Designing an antibody Fv against a Xanthomonadaceae HTH cro/C1-type domain-containing protein

Target, the HTH cro/C1-type domain-containing protein: MSDERQQFSQRLAEAMRTLGYEPRPAVLFRLFNAKYRGRSVSFQTTSRWLNGHSMPEQDKLQVLAALFGIEPQVLRFGKDSKHRVAETQAAWPSGTGARERQVIEAFLALPPKRRELVGELVKALSKT

Starting VH and VL, each numbered sequentially: VH: QVQLVQSGAEVKKPGSSVKVSCKASGGSLSELIVSWVRQAPGQGLEWMGGIDLPSRYINYAQKFQGRVTITADESSAYMELSSLRSEDTAVYYCATLDDEDESDGAHYWGQGTLVTVSS VL: DIQMTQSPSTLSASVGDRVTITCRASQNIFDLLAWYQQKPGKAPNLLIYKADLLETGVPSRFSGSGSGTEFTLTISSLQPDDLATYYCQQNTFSPTFGQGTKVEVK

In silico complex, binder last:
């Protein structure tokens, strides 16, 4: 089992936990296939991703990244201190204050159901 | 290509156990998924359980949970069924799926092992 | 468990007929449905995987379709070699088979 595949599996499991999902193959299987528009992956494929025995192809990696709110490059390769600094500076629009960043970070830390609820509230407040 | 050869037919008494083997030749099981499927006389196919060898994940059909044990080594897979009853009389198959992303069907099947449970 | 219901249970057809077998899942299985052919005294043989992908060496008169909960196996022109029992299998978390469809000659 390659170190790269094992590190990918750890990042995937961590991304799932961050959004309040158990990092179990059955959970990933249903989430992925509900979103992916190509041919479905097998249960064994999701098991192998989570146990470090395979890497997803690029189109599948992008779906995983979108599902769990993480950049595809970060999910695939992990963070790099050099790229991390550049990404942090580029990720925030000019004029975004520390208070606004804290609110956005708190929102992104919410479980998926709570993020959806907040999103609906923002839509409602944005009318008028 | 993988060929699967199963152990020979067995006659067993009620309450005993049977262990059926499935040997890979022309390849290794280490990258495969091995499933066990049985078929009682005149009946349909029934999935019993399987093992994903790369991850070592084992899944059993709920009907057989507690009575079936699936194990494997580099060249062989094994299925043990305990507390045998007459309704366990069936042909037992092993089958493999390869690790292709688009292949989720069992491409290779063993020849089957008849297990007869009688007094 | 996901229940798989095939219809019909038995089908009589003549050589050359178009034959259609359906398989319904009790819940969404996406496209993770395989079709097997079994002749008496033999192990099952894979025909179709992922609902509509033809296994290598299977004649092109076999085709599959469907997604979600309803699936169909079609034989465009039945041949004598196609007289067998056919099974669908869903391959999600805990695989299950349909009860089978026996295809017989009129």
């Amino acid at each position: 089992m390659s170190d790269e595949r094992q590190q990918f599996s750890q990042r995937l499991a961590e991304a799932m936990r961050t959004l309040g999902y158990e990092p179990r193959p059955a959970v990933l299987f249903r989430l992925f296939n509900a979103k992916y528009r190509g041919r479905s992956v097998s249960f064994q494929t999701t098991s192998r991703w989570l146990n470090g025995h395979s890497m997803p192809e690029q189109d599948k990696l992008q779906v995983l990244a979108a599902l769990f709110g993480i950049e595809p490059q970060v999910l695939r390769f992990g963070k790099d201190s050099k790229h991390r600094v550049a990404e942090t500076q580029a990720a925030w629009p000019s004029g975004t204050g520390a208070r606004e960043r804290q609110v956005i970070e708190a929102f992104l830390a919410l479980p998926p159901k709570r993020r959806e609820l907040v999103g609906e509230l923002v839509k409602a407040l944005s009318k008028t | 290509q993988v060929q699967l050869v199963q152990s020979g037919a067995e006659v067993k008494k009620p309450g005993s156990s049977v262990k059926v083997s499935c040997k890979a030749s022309g390849g290794s099981l280490s990258e495969l998924i091995v499933s066990w499927v049985r078929q009682a006389p005149g009946q349909g196919l029934e999935w019993m359980g399987g093992i994903d060898l790369p991850s070592r994940y084992i899944n059993y059909a709920q009907k057989f949970q507690g009575r079936v044990t699936i194990t494997a080594d580099e060249s062989s897979a094994y299925m043990e069924l305990s507390s045998l009853r007459s309704e366990d009389t069936a042909v037992y198959y092993c089958a493999t799926l390869d690790d292709e992303d688009e292949s989720d069907g069992a491409h290779y099947w063993g020849q089957g092992t008849l297990v007869t449970v009688s007094s | 468990d996901i229940q798989m219901t095939q219809s019909p249970s038995t089908l009589s057809a003549s050589v050359g007929d178009r034959v259609t077998i359906t398989c319904r899942a009790s819940q969404n299985i996406f496209d993770l449905l395989a079709w097997y052919q079994q002749k008496p005294g033999k192990a099952p043989n894979l025909l179709i995987y992922k609902a509509d992908l033809l296994e290598t060496g299977v004649p092109s008169r076999f085709s599959g379709s469907g997604s979600g909960t309803e699936f169909t196996l079609t034989i465009s022109s039945l041949q004598p070699d196609d007289l067998a029992t056919y099974y669908c299998q869903q391959n999600t978390f805990s695989p299950t088979f349909g009860q089978g469809t026996k295809v017989e000659v009129k």

All structures and outcomes here come from computed predictions of the interface, not from measurements.

What happens when VH proline 54 changes to phenylalanine?

Prediction: The effect is neutral. The aromatic ring keeps proline's contacts with target Arg48 and His53, but the backbone hydrogen bond to His53 disappears. The starting design remains the current lead.

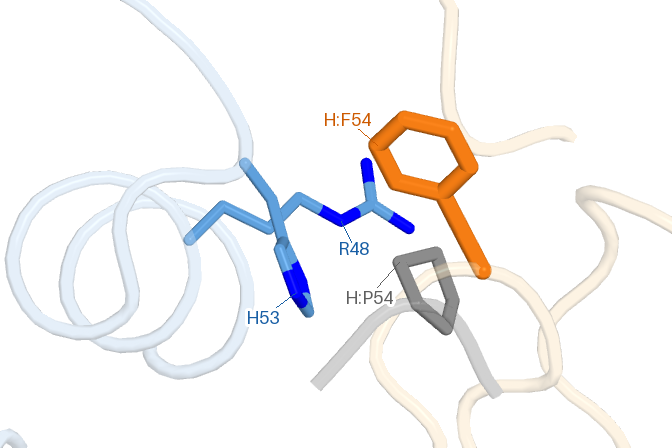
VH proline 54 to phenylalanine beside target Arg48 and His53, with the old side chain gray, the new one orange and target residues blue. These views use one predicted model apiece and draw its polar contacts as dashes; the text goes by what most predictions agree on, which may be fewer bonds.

How does VH leucine 32 to phenylalanine fare?

Prediction: Little changes. This CDR-H1 leucine only grazes target Arg48, and phenylalanine finds no lasting partner, which suggests a peripheral position.

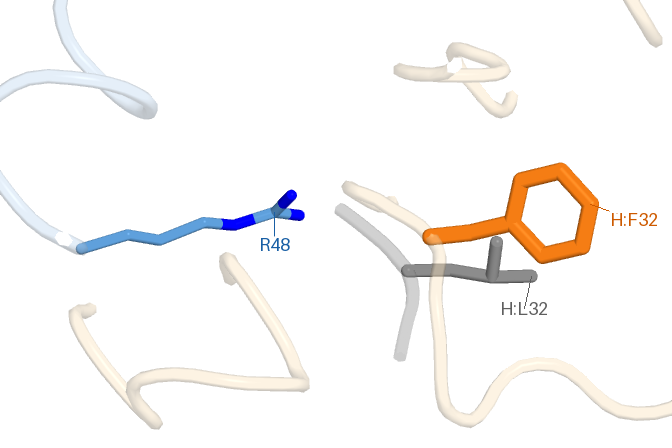
VH leucine 32 to phenylalanine, with target Arg48.

What about VH tyrosine 57 to tryptophan?

Prediction: The variant is about level with the current lead. Either aromatic side chain rests against target Phe43. VH Glu102 gains a salt bridge to target Lys60, while VH Glu31 loses its backbone hydrogen bond to target Arg48.

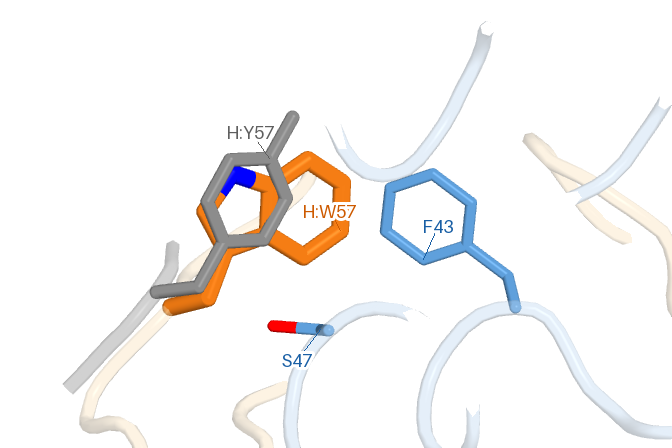
VH tyrosine 57 to tryptophan, with target Phe43 and Ser47.

What follows from VL phenylalanine 30 to tyrosine together with VL lysine 50 to aspartate?

Prediction: The effect is negative. Originally, VL Phe30 lies against target Phe29 and Asn33, and VL Lys50 hydrogen-bonds to the backbone of target Ser40. The variant cannot be placed reliably, so its contacts and each mutation's share are unknown.

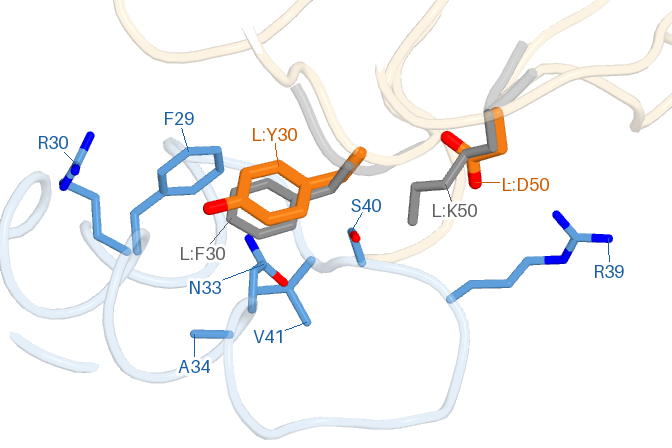
VL phenylalanine 30 to tyrosine and lysine 50 to aspartate, with target Phe29, Asn33 and Ser40 among those drawn.

What does VH serine 55 to threonine do?

Prediction: Its effect is positive, and this variant becomes the current lead. Serine hydrogen-bonds to target Ser47 and touches Asn51, whereas threonine settles against target Arg48 and His53. VH Asp99 also gains hydrogen bonds to target Ser42 and Thr45. The added methyl group may seat CDR-H2 more snugly.

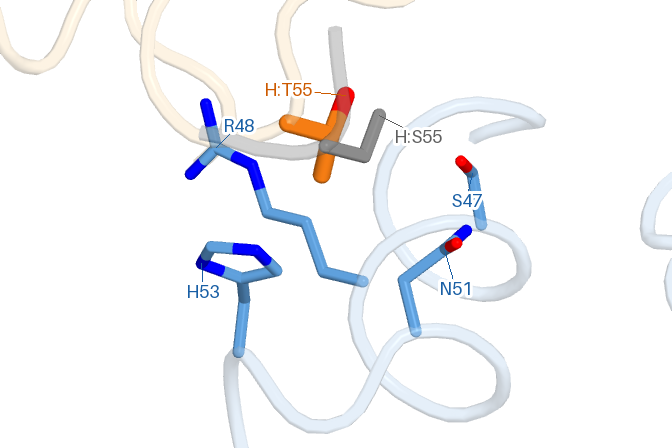
VH serine 55 to threonine, with target Ser47, Arg48, Asn51 and His53.

How do VH aspartate 99 to glutamate and VL phenylalanine 93 to serine work together?

Prediction: The pair has a positive effect and is carried forward. The longer acid in CDR-H3 gives up target Ser42 and Gln44, keeps hydrogen bonding to Thr45 and reaches along Arg48, whose charge complements it. VL Ser93 still touches target Phe43, and VL Asn28 and VL Phe30 newly engage target Arg30. Neither mutation can be credited alone.

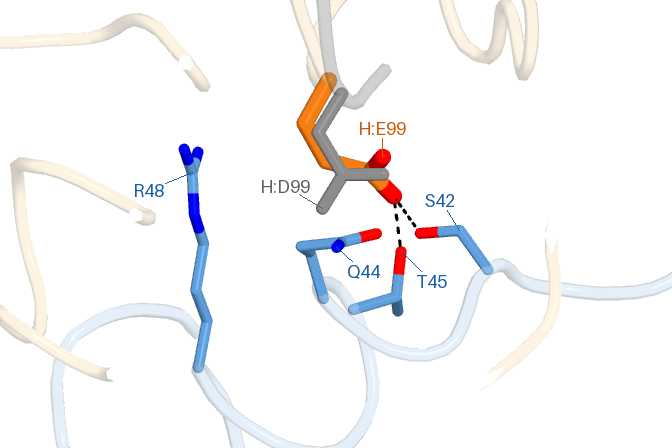
VH aspartate 99 to glutamate, with target Ser42, Gln44, Thr45 and Arg48.

What comes of VH tyrosine 57 to arginine?

Prediction: A negative effect results. Arginine still meets target Phe43, but a flexible, charged chain is probably a poorer partner for that ring than tyrosine or tryptophan.

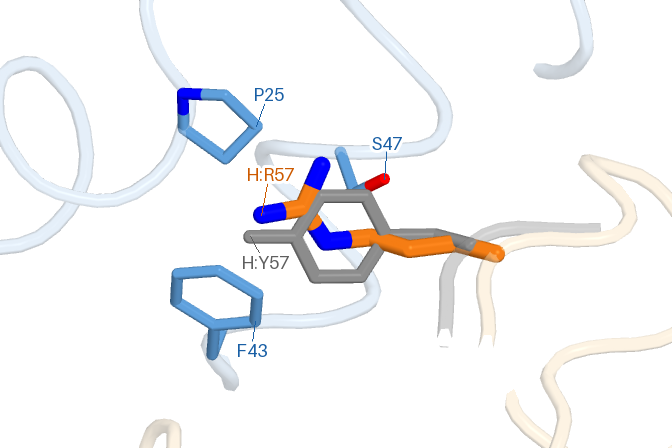
VH tyrosine 57 to arginine, with target Pro25, Phe43 and Ser47.

And VH proline 54 to glutamate?

Prediction: There is no clear change, so proline stays. Glutamate lies against target Arg48 and His53, and its hydrogen bond to His53 replaces the backbone one. No salt bridge with Arg48 appears.

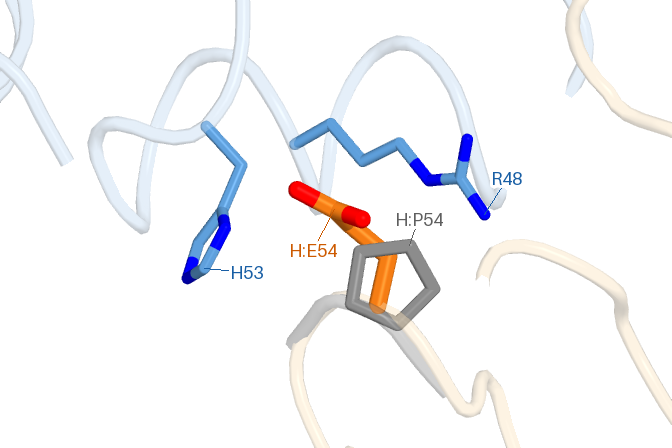
VH proline 54 to glutamate, with target Arg48 and His53.

What if VH threonine 55 and VH tyrosine 57 both change to serine?

Prediction: Together they have a negative effect. Threonine in the current lead touches target Arg48, Asn51 and His53, of which serine keeps only His53. VH Ser57 loses target Phe43 and merely brushes Ser47. Reduced packing at either position could be responsible.

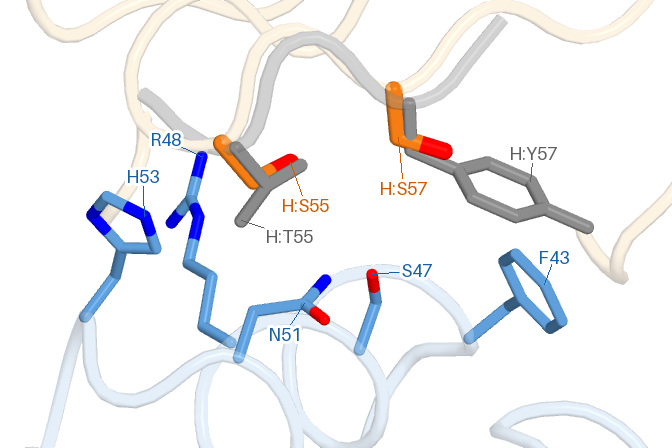
VH threonine 55 and tyrosine 57 to serine, with target Phe43, Ser47, Arg48, Asn51 and His53.

How does VL aspartate 31 to tyrosine turn out?

Prediction: The effect comes out negative. Aspartate hydrogen-bonds to both the backbone and side chain of target Ser40, while the variant keeps only a backbone-mediated bond. A compact carboxylate seems to suit this target loop better than a bulky ring.

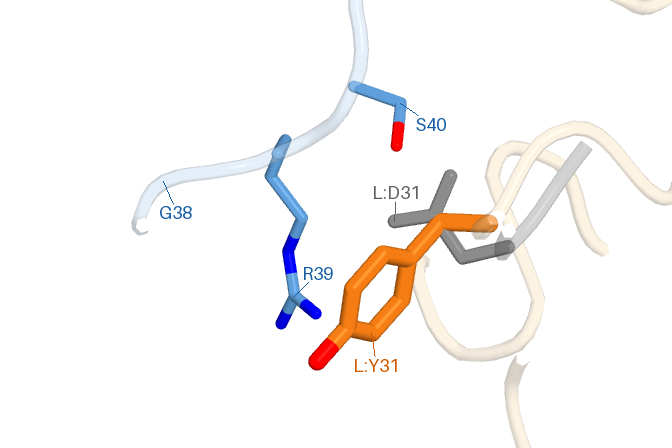
VL aspartate 31 to tyrosine, with target Gly38, Arg39 and Ser40.

What results from VL phenylalanine 30 to tyrosine with VL serine 93 to lysine?

Prediction: This combination has a negative effect. VL Tyr30 keeps target Phe29 and Asn33 but loses Arg30, as does VL Asn28. VL Lys93 touches target Phe43, as serine does. Its positive charge may be unwelcome near target Arg30, though the mutations' effects cannot be separated.

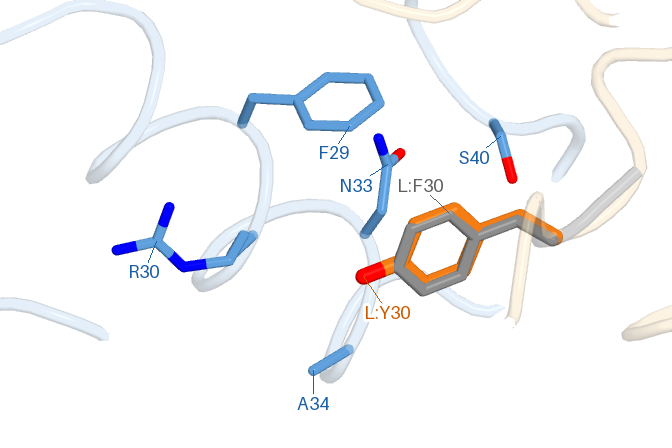
VL phenylalanine 30 to tyrosine, the old binder laid onto the new pose, with target Phe29, Arg30 and Asn33 among those drawn.

What does VL serine 93 to glutamate bring?

Prediction: The effect is strongly positive, making this the current lead. Serine touches only target Phe43. Glutamate keeps that contact, extends to target Ala26 and Phe29, and forms a salt bridge with Arg30. It probably succeeds by combining enough length to cover the hydrophobic patch with a charge that matches the arginine.

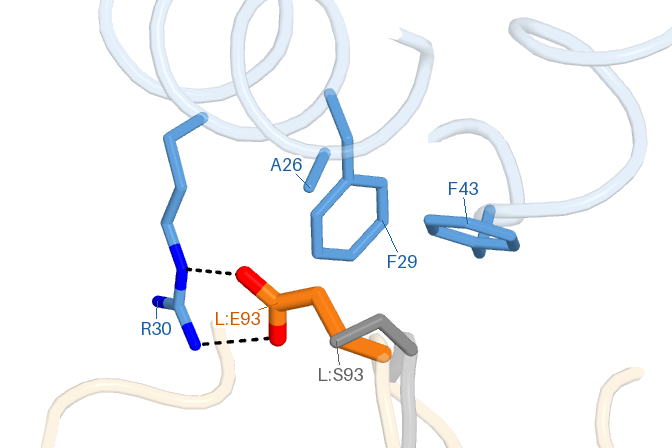
VL serine 93 to glutamate, with target Ala26, Phe29, Arg30 and Phe43.

What about VH isoleucine 33 to methionine plus VH threonine 55 to isoleucine?

Prediction: Their joint effect is negative. Methionine preserves the contact with target Gln44, and VH Ile55 adds target Ser47 to threonine's partners. However, VH Glu99 loses target Thr45, and VH Glu31 loses its backbone bond to target Arg48. Either substitution might disturb these polar contacts.

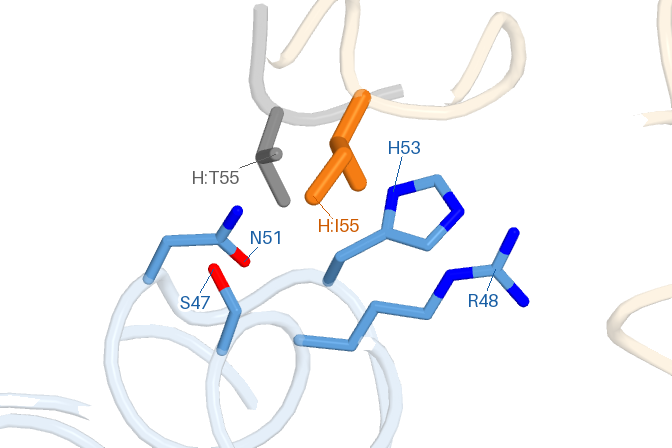
VH threonine 55 to isoleucine, with target Ser47, Arg48, Asn51 and His53.

How does VH proline 54 to leucine compare?

Prediction: It makes no appreciable difference, and proline is retained. Leucine touches target Arg48 and His53 without the backbone hydrogen bond. Like the phenylalanine and glutamate variants, it points to a tolerant position.

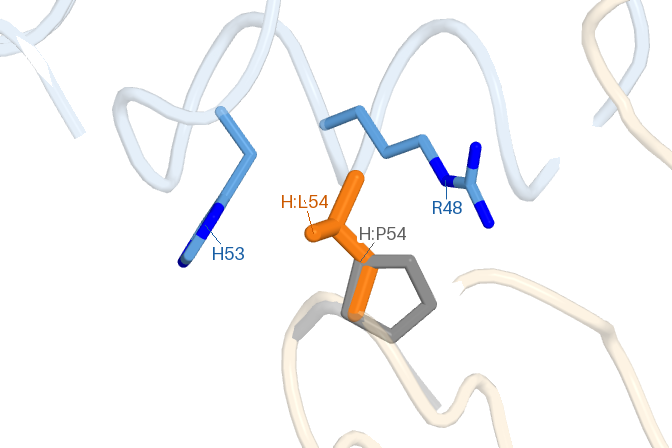
VH proline 54 to leucine, with target Arg48 and His53.

What happens with VH aspartate 52 to lysine and VL phenylalanine 30 to serine?

Prediction: The effect is strongly negative, and no dependable binding arrangement emerges. In the current lead, VH Asp52 touches target Gln44 and forms a salt bridge with Arg48, while VL Phe30 lies against target Arg30 and Asn33. Charge reversal, loss of the ring or both could explain the decline.

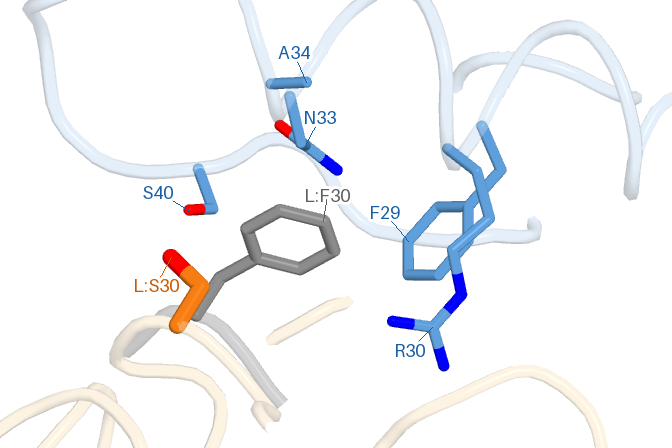
VL phenylalanine 30 to serine, the variant laid onto the earlier design's pose, with target Phe29, Arg30 and Asn33 among those drawn.

What is the result of VH glutamate 102 to leucine?

Prediction: The mutation has a negative effect. Glutamate sits near the like-charged target Glu57, and leucine makes no persistent contact. Removing an apparent repulsion might be expected to help, so these contacts do not explain the outcome.

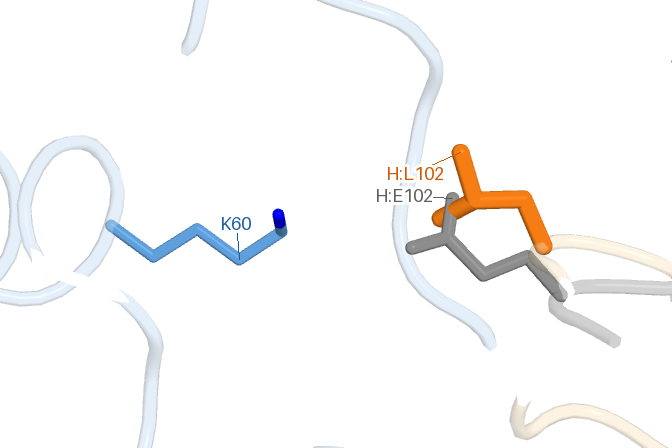
VH glutamate 102 to leucine, with target Lys60.

The best design overall carries VH serine 55 to threonine, VH aspartate 99 to glutamate and VL phenylalanine 93 to glutamate, reached by way of serine. Its interface is modelled with confidence, and the predicted effect relative to the start is strongly positive.

Final VH and VL: VH: QVQLVQSGAEVKKPGSSVKVSCKASGGSLSELIVSWVRQAPGQGLEWMGGIDLPTRYINYAQKFQGRVTITADESSAYMELSSLRSEDTAVYYCATLDEEDESDGAHYWGQGTLVTVSS VL: DIQMTQSPSTLSASVGDRVTITCRASQNIFDLLAWYQQKPGKAPNLLIYKADLLETGVPSRFSGSGSGTEFTLTISSLQPDDLATYYCQQNTESPTFGQGTKVEVK

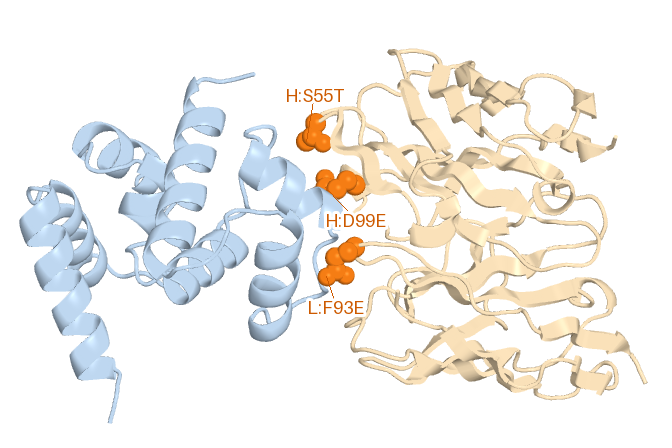
The final complex, target pale blue and binder pale orange, with side chains that differ from the start as orange spheres.

For this target, the predictions favor acids facing its arginines: VL Glu93 at Arg30, VH Asp52 and VH Glu99 at Arg48, and VL Asp52 at Arg39, although that last position is never varied. The clearest gain comes from VL Glu93, which also covers target Ala26, Phe29 and Phe43. Around these charges, they favor an aromatic at VH 57 against target Phe43, threonine at VH 55 by target Arg48 and His53, and aspartate at VL 31 for target Ser40. VH 54 accepts varied side chains.

The predictions disfavor arginine at VH 57, tyrosine at VL 31 and leucine at VH 102. They also caution against lysine near the target's arginines and against replacing VL Phe30, though that evidence comes only from paired mutations.